# An antibody Fv against a fungal ubiquitin-like protein, side chain by side chain

The starting design was an antibody Fv that sat across a patch of helices and loops on its target, a ubiquitin-like domain-containing protein from leotiomyceta.

Target sequence: MSDNGSPNVQQKPEEGQSEHLNIKVTDNNNEVFFKIKRTTALGKLMNAFCDRQGKNISSVRFLFDGQRVTAQDNPDTLDMQDGDTLEVHQEQIGGGC

Starting design: VH: QVQLQESGPGLVKPSETLSLTCTVSGFSISRSDWHWVRQAPGKGLEWLGVIDESGKTYYNTPFTSRLTISVDTSKNQFSLKLSSVTAADTAVYYCARADGIKLDHWGQGTLVTVSS VL: EIVLTQSPDFQSVTPKEKVTITCRASQSISDALHWYQQKPDQSPKLLIKHASTLESGIPSRFSGSGSGTDFTLTINSLEAEDAATYYCQQHEENAWTFGQGTKLEIK

Co-folded model of the target and the binder:
């Protein structure tokens, strides 16, 4: 099934397609999709999301399955699957920075 | 203002344990991630490890058997213990706060010398 | 482990000149790179985050560029206070690693 698109392989990211996951990041108003390796530190993804949304990364927290994600986590350490979602929530520091 | 200050003995004997404390003021230690970085004299920066706000730790590979990072929330402090030290562990030790993926606040550093 | 190699190790520089420092990663790290400045006897200070974004409070004469494996820090009009050692740092994978540093001195 996956071979049906072979003629355009050179236009896609080549190596590591089976090693990459598609991760959705959402704060209820915005969704951003990332394709990252299982070994990529999630801090990279968290920063990219905040930069695109104009948020200070210290003003939010990222959750996977209700648990805080830290910059040192990666898809392997969290046992993430392709298509998984990270949720972005406001940090609870006296109402808001 | 967030401030970090390292404290601990400046001289440690070989084979003993290096123990440092970082005191945090102006910010709750139960928030953010807290890092240790060191710098041997005349050398570059070396990342040692981190403890996150949930208490989970990550250590740089060469240190996984010798390094412990811990938090004392009642004192707003976090600590480093490095066992079985040698002269190669002589360095200035910095504590630092991470704002996500960047180290935006650093202590002033404390020199620890490992010498007989 | 991702190794960062800076060039040059040392550079003697003249005020008001443009200075460039390079950092090369041993594998692609996309834009997951920070630059720090460390003045003598001081702790490091963050200058540039994710390759090209200036940290708040940093003078606009500093800029960063690059992606993948090749990165550049630029000081567009050098001032005497910029004499320091500069480090790149990657956060693409654990463990976080630093380049060996580039020391700038004023002629």
């Amino acid at each position: 099934m996956s071979d049906n698109g072979s003629p355009n392989v050179q236009q896609k990211p080549e190596e590591g397609q089976s090693e990459h996951l598609n991760i959705k990041v959402t704060d209820n108003n915005n969704e951003v999709f990332f394709k990252i390796k299982r070994t990529t530190a999630l801090g990279k993804l968290m920063n990219a999301f905040c930069d695109r949304q104009g948020k200070n990364i210290s003003s939010v927290r990222f959750l996977f399955d209700g648990q805080r994600v830290t910059a040192q986590d990666n898809p392997d350490t969290l046992d993430m699957q392709d298509g998984d979602t990270l949720e972005v929530h406001q940090e609870q520091i006296g109402g808001g920075c | 203002q967030v401030q970090l200050q390292e404290s601990g003995p400046g001289l440690v004997k070989p084979s003993e344990t290096l123990s440092l404390t970082c005191t945090v003021s102006g910010f709750s230690i139960s928030r953010s991630d807290w890092h240790w970085v060191r710098q041997a004299p005349g050398k570059g920066l070396e990342w040692l490890g981190v403890i996150d706000e949930s208490g989970k730790t990550y250590y740089n590979t060469p240190f996984t058997s010798r390094l412990t990072i811990s938090v004392d929330t009642s004192k707003n402090q976090f600590s480093l213990k490095l066992s079985s030290v040698t002269a190669a562990d002589t360095a200035v030790y910095y504590c630092a706060r991470a704002d996500g993926i960047k180290l935006d606040h650093w202590g002033q550093g404390t020199l620890v010398t490992v010498s007989s | 482990e991702i190794v960062l190699t800076q060039s040059p190790d040392f550079q003697s520089v003249t005020p008001k000149e443009k200075v460039t420092i390079t950092c090369r990663a041993s594998q692609s790290i996309s834009d997951a790179l920070h630059w720090y400045q460390q003045k003598p006897d001081q702790s490091p200070k963050l200058l540039i985050k994710h390759a090209s974004t200036l940290e708040s409070g940093i003078p606009s004469r500093f800029s960063g560029s690059g992606s993948g494996t090749d990165f550049t820090l630029t000081i567009n009009s050098l001032e005497a206070e910029d004499a320091a050692t500069y480090y790149c740092q990657q956060h693409e994978e654990n463990a976080w690693t630093f380049g060996q540093g580039t020391k700038l001195e004023i002629k």

With each chain numbered sequentially, the light chain gathered around target Lys44 and reached the adjacent loop from Thr39 to Ala41. Heavy CDR-H2 lay along the target's stretch from Arg68 to Asp73, heavy Ile101 rested on the helix at target Gly43 and Asn47, and both chains met at target Gln72.

Every structure and binding effect described here was computed, not measured. Each round compared a variant with the baseline, the best design up to that point.

## The CDR-H3 edge and the surroundings of target Lys44

Round 1 made heavy Asp99Thr in CDR-H3, and predicted affinity fell. The aspartate had only grazed target Asn56, Ile57 and Ser58, and the variant could not be placed reliably on the target. Such faint contacts did not explain the loss. Asp99 stayed.

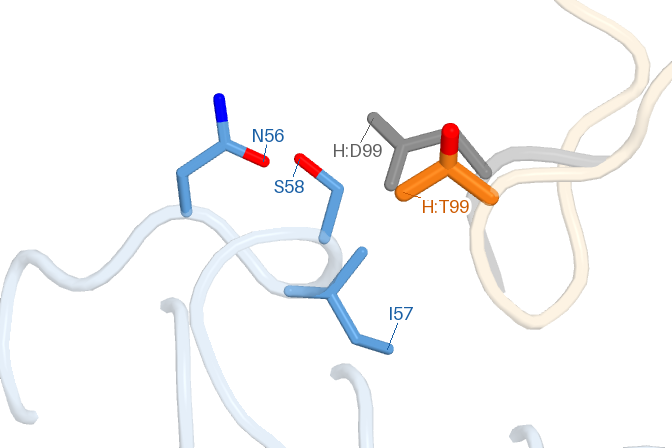
Heavy Asp99Thr overlaid on the baseline pose, with the old side chain in gray, the new one in orange, and target Asn56, Ile57 and Ser58 in blue. Each close-up shows one of several predicted models, with close polar atoms joined by dashes; the discussion ignores those that don't recur across predictions.

In round 2, light Ser30Asp in CDR-L1 ranked higher and became the baseline. Serine had hydrogen-bonded to target Lys44, whereas aspartate lay against the lysine and formed a salt bridge. Giving that positive charge a negative partner probably accounted for the gain.

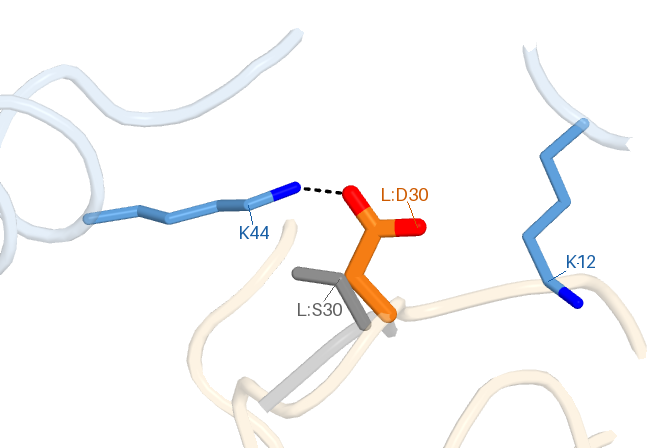
Light Ser30Asp with target Lys12 and Lys44.

Round 3 tried light Glu92Thr in CDR-L3, and predicted affinity decreased sharply. Glutamate had leaned on target Lys44 and paired with its charge, while hydrogen-bonding to target Thr40 and, backbone to backbone, to Ala41. The variant had no dependable pose and was dropped. Short, neutral threonine presumably could not serve both the helix and the loop.

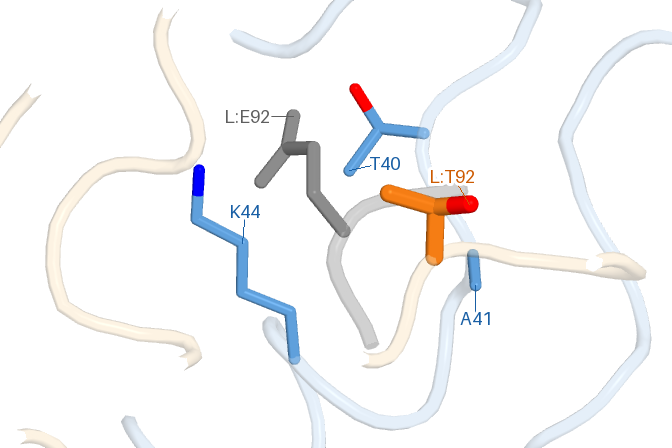
Light Glu92Thr overlaid on the baseline pose beside target Thr40, Ala41 and Lys44.

Round 4 combined heavy Glu53Tyr + light His91Tyr, which outperformed the baseline in silico. In CDR-H2, heavy Glu53 had formed a salt bridge with target Arg68 but sat near the like charge of target Glu91. Tyrosine rested against the arginine without that repulsion. In CDR-L3, light Tyr91 lay against target Lys44 as histidine had, with a larger ring. Either change could have helped, and both were carried forward.

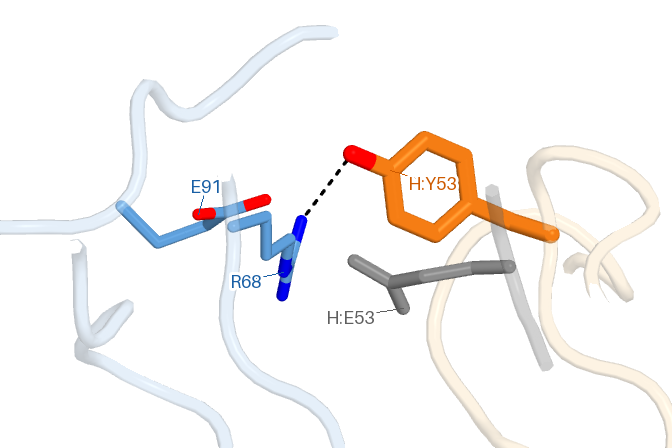
Heavy Glu53Tyr with target Arg68 and Glu91.

## Target Gln72, Asn47 and the flanking loops

With light Asn94Leu in round 5, the design ranked far lower. This CDR-L3 asparagine had hydrogen-bonded to target Gln72, including its backbone. Leucine still touched Gln72, but its side chain cannot form hydrogen bonds, the likely cause of the drop. Elsewhere, light Glu93 lost a salt bridge to target Lys37, while heavy Arg31 gained one to target Glu91. Asn94 was retained.

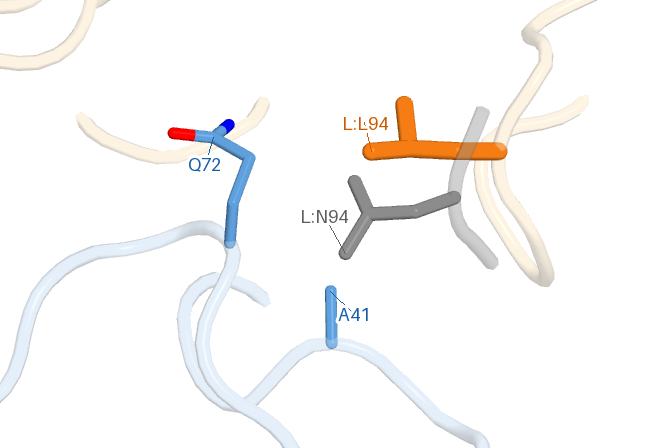
Light Asn94Leu beside target Ala41 and Gln72.

Round 6 introduced light His50Thr in CDR-L2, and predicted affinity rose, making this the new baseline. Both side chains hydrogen-bonded to target Asn47, so the local contacts offered no clear explanation. The smaller residue may have let the Fv settle differently, since heavy framework residue Trp47 now reached target Gln72.

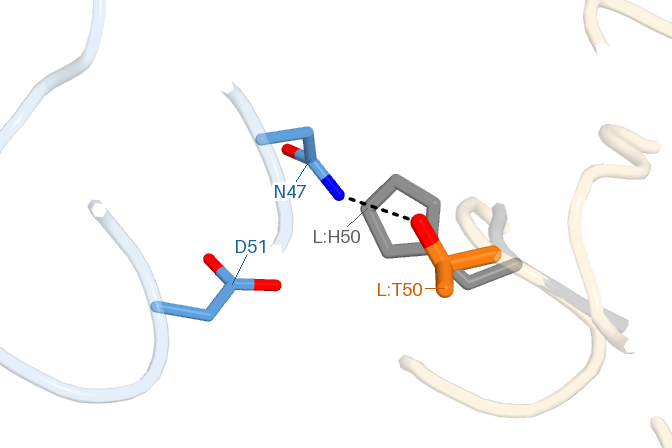
Light His50Thr with target Asn47 and Asp51.

Heavy Asp99Asn, in round 7, was expected to be a weaker binder and was set aside. Asparagine skimmed target Asn56, Ile57 and Ser58 just as aspartate had, although light Glu93 lost its salt bridge to target Lys37 and its packing against Thr39. Because both threonine and the similarly shaped asparagine fell short, the negative charge may have mattered, perhaps to the shape of CDR-H3.

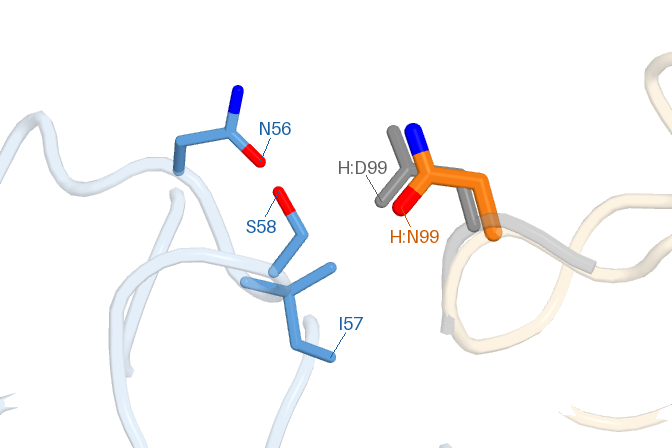
Heavy Asp99Asn near target Asn56, Ile57 and Ser58.

Round 8 paired heavy Tyr53Gln + light Asp30Gln and underperformed in silico. Heavy Gln53 preserved the packing and hydrogen bond that tyrosine made with target Arg68 in the baseline. Light Gln30 stayed against target Lys44 but traded the salt bridge for a hydrogen bond. Round 2 pointed to that lost charge as the likelier cause, though the changes were not tested separately. Neither was kept.

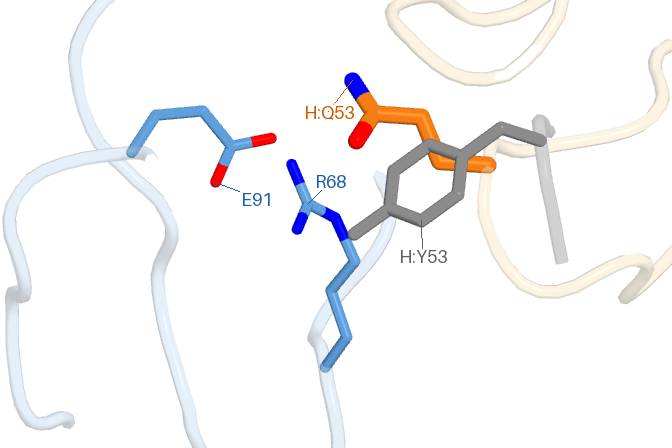
Heavy Tyr53Gln with target Arg68 and Glu91.

In round 9, light Asn94Asp made predicted affinity fall steeply, leaving the baseline unchanged. Aspartate remained against target Gln72 but lost the hydrogen bond to its backbone, and neighbouring light Glu93 let go of target Lys37 and Thr39. Asparagine's amide can donate a hydrogen bond, which neither aspartate nor leucine can do with its side chain. The position therefore appeared to need a donor.

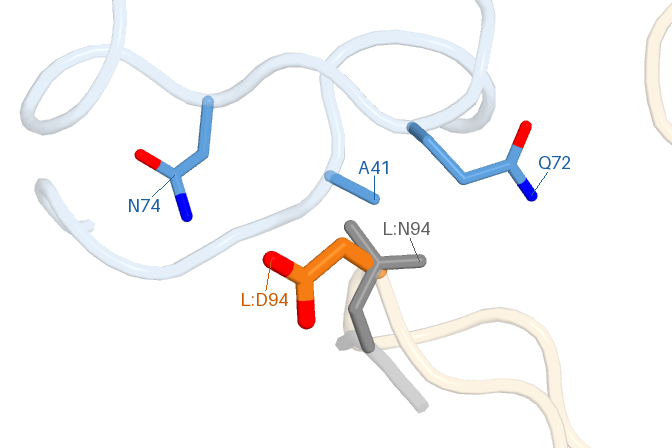
Light Asn94Asp among target Ala41, Gln72 and Asn74.

Round 10 tested light Trp96Gln in CDR-L3, which ranked lower. The tryptophan had pressed against target Gln72, but glutamine hardly reached it, and heavy Trp47 lost its contact there too. A broad ring seemed to support Gln72 better than a slim, flexible side chain, and tryptophan stayed.

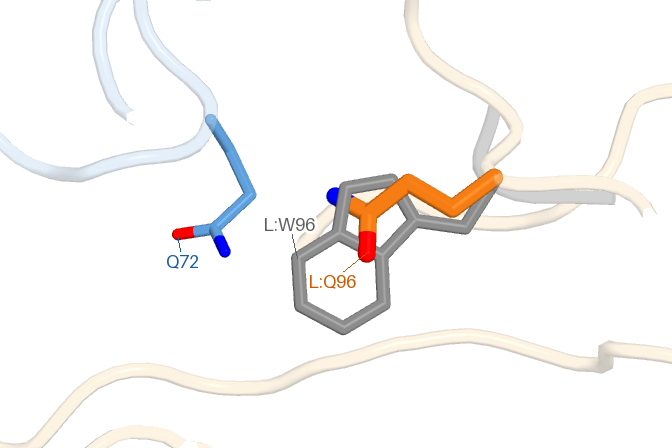
Light Trp96Gln next to target Gln72.

## Where CDR-H3 and CDR-L3 face the target's helices

Round 11 brought heavy Tyr53Phe + heavy Gly100Phe, and predicted affinity was about the same. Phe53 lay against target Arg68 and Thr70 without tyrosine's hydrogen bond. In CDR-H3, where glycine had only brushed target Ile57 and Ala71, Phe100 nestled against both, along with Gly43, Met46 and Asn47.

The rest of the interface shifted too. Heavy Asp52 and Tyr58 gained hydrogen bonds to target Thr70 and Asp73 respectively, but Asp52 also neared the like charge of Asp73. Heavy Trp47 left target Gln72, and light Glu93 lost its bonds to target Lys37 and Thr39. Gains and losses may have cancelled, and the baseline stood.

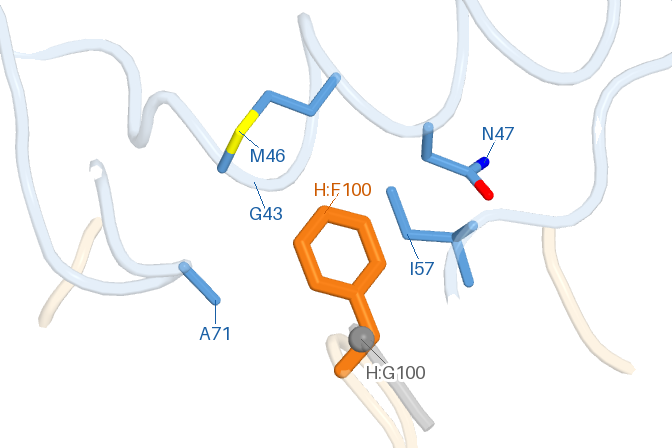
Heavy Gly100Phe with target Gly43, Met46, Asn47, Ile57 and Ala71.

Heavy Asp99Phe + light Tyr91Ile, in round 12, underperformed badly in silico and was discarded. No trustworthy pose emerged. The pair removed both the aspartate at the rim of the interface and the ring against target Lys44, so the loss could not be assigned to either alone.

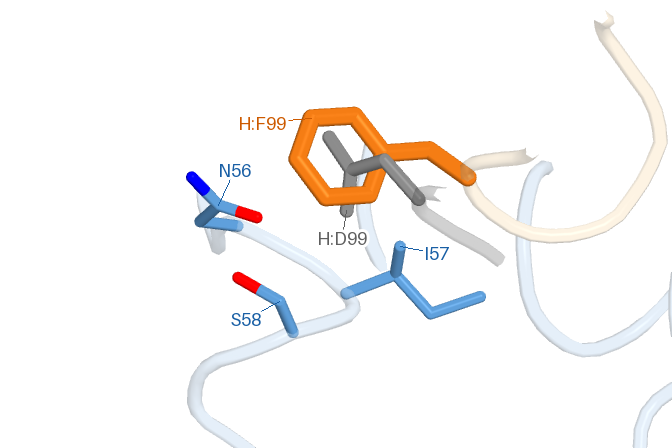
Heavy Asp99Phe near target Asn56, Ile57 and Ser58.

Round 13 made light Tyr91Leu on its own, and the variant was expected to be a much weaker binder. Tyrosine had lain against target Lys44, while the leucine variant could not be positioned with confidence. Hydrophobicity alone was apparently not enough. Histidine and tyrosine had both supported this contact, suggesting that a flat ring suited the lysine's long side chain. Tyr91 remained.

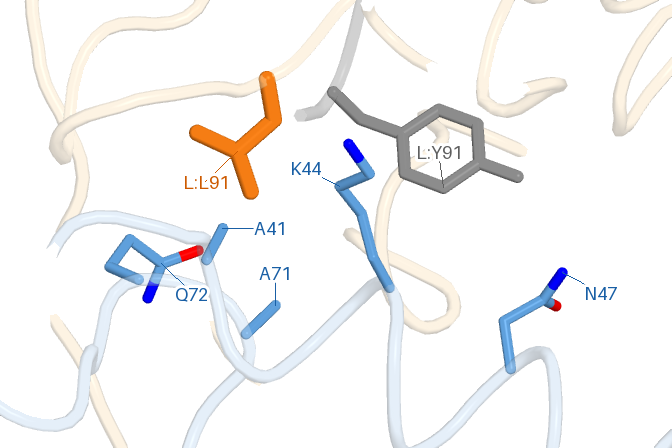
Light Tyr91Leu with target Ala41, Lys44, Asn47, Ala71 and Gln72.

In round 14, heavy Tyr53Glu + heavy Gly100Phe ranked about level with the baseline and did not replace it. Glu53 formed a salt bridge with target Arg68 and touched both it and Thr70, while Phe100 filled the same site as in round 11. Most of that round's surrounding shifts recurred, including the loss of light Glu93's salt bridge to target Lys37. With Phe100 present, glutamate and phenylalanine thus fared alike at heavy position 53, hinting at a tolerant site.

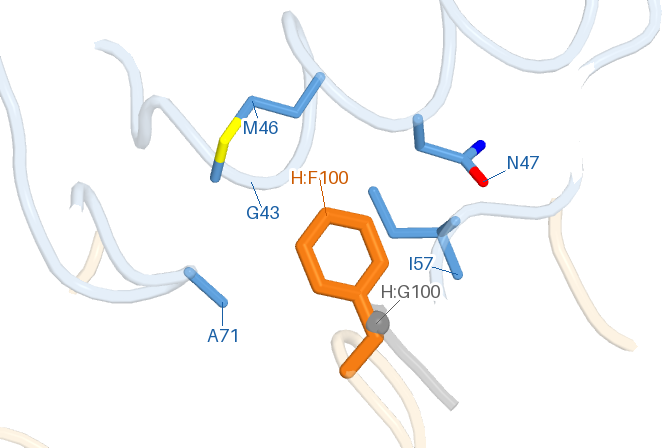
Heavy Gly100Phe among target Gly43, Met46, Asn47, Ile57 and Ala71.

## The charged contacts at target Lys44 and Asp73

Round 15 tried light Glu92Val, and predicted affinity decreased greatly. The variant gave no reliable pose, so glutamate stayed. Valine could in principle keep the backbone bond to target Ala41, but it has no charge for Lys44 and no polar group for Thr40. Together with threonine's result, this suggested that short, branched, neutral side chains fitted poorly here.

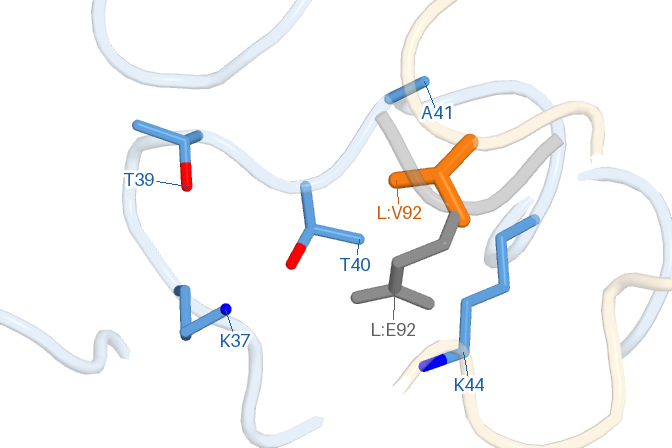
Light Glu92Val overlaid on the baseline pose with target Lys37, Thr39, Thr40, Ala41 and Lys44.

Round 16 joined heavy Lys56Asn + light Tyr91Gln, which ranked far lower and was not adopted. The changes removed the CDR-H2 charge that had paired with target Asp73 and the ring beside target Lys44, and the variant's placement was uncertain. Round 13 suggested that losing the ring might have been enough, so the value of heavy Lys56 remained unresolved.

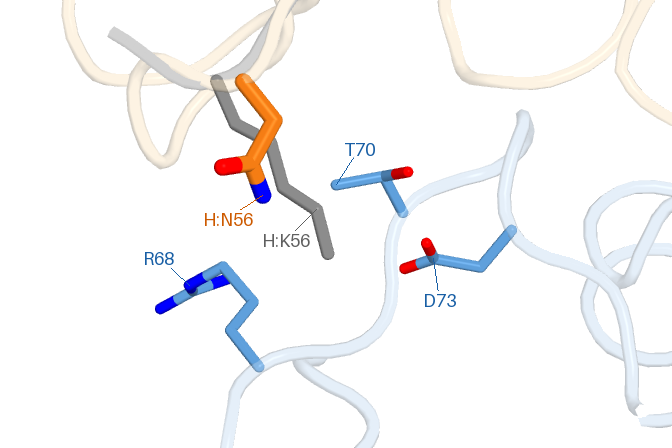
Heavy Lys56Asn overlaid on the baseline pose beside target Arg68, Thr70 and Asp73.

## The whole interface

The best design overall was the baseline set in round 6, carrying heavy Glu53Tyr + light Ser30Asp + light His50Thr + light His91Tyr. It ranked far higher than the start, and its interface was predicted with moderate confidence.

Final design: VH: QVQLQESGPGLVKPSETLSLTCTVSGFSISRSDWHWVRQAPGKGLEWLGVIDYSGKTYYNTPFTSRLTISVDTSKNQFSLKLSSVTAADTAVYYCARADGIKLDHWGQGTLVTVSS VL: EIVLTQSPDFQSVTPKEKVTITCRASQSIDDALHWYQQKPDQSPKLLIKTASTLESGIPSRFSGSGSGTDFTLTINSLEAEDAATYYCQQYEENAWTFGQGTKLEIK

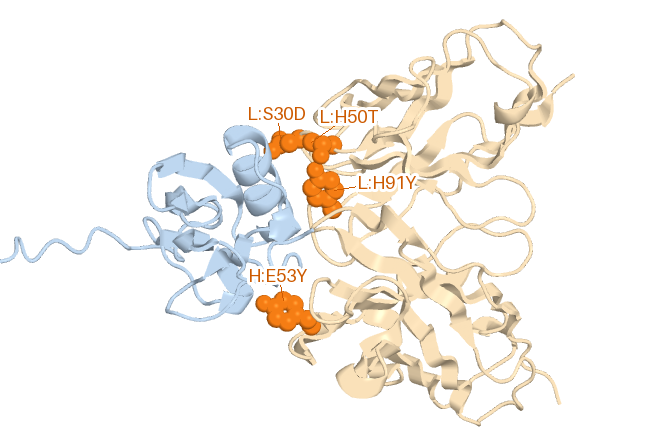
The final complex, with the target in pale blue, the binder in pale orange and the side chains that differ from the start as orange spheres.

The predictions favored a binder that surrounded target Lys44 with negative charge and an aromatic ring: aspartate at light 30, tyrosine at light 91 and glutamate at light 92, which also held the neighbouring target loop. At target Gln72, they favored a hydrogen-bond donor, light Asn94, backed by the broad ring of light Trp96. Facing target Asn47, small, polar threonine was preferred to histidine at light 50.

On the heavy chain, the predictions favored Asp99 despite its faint contacts. Position 53, against target Arg68, looked more permissive, and phenylalanine at 100 brought no net predicted gain in either pairing. The changes to avoid most were short neutral residues at light 92, loss of the donor at light 94, and loss of the ring at light 91.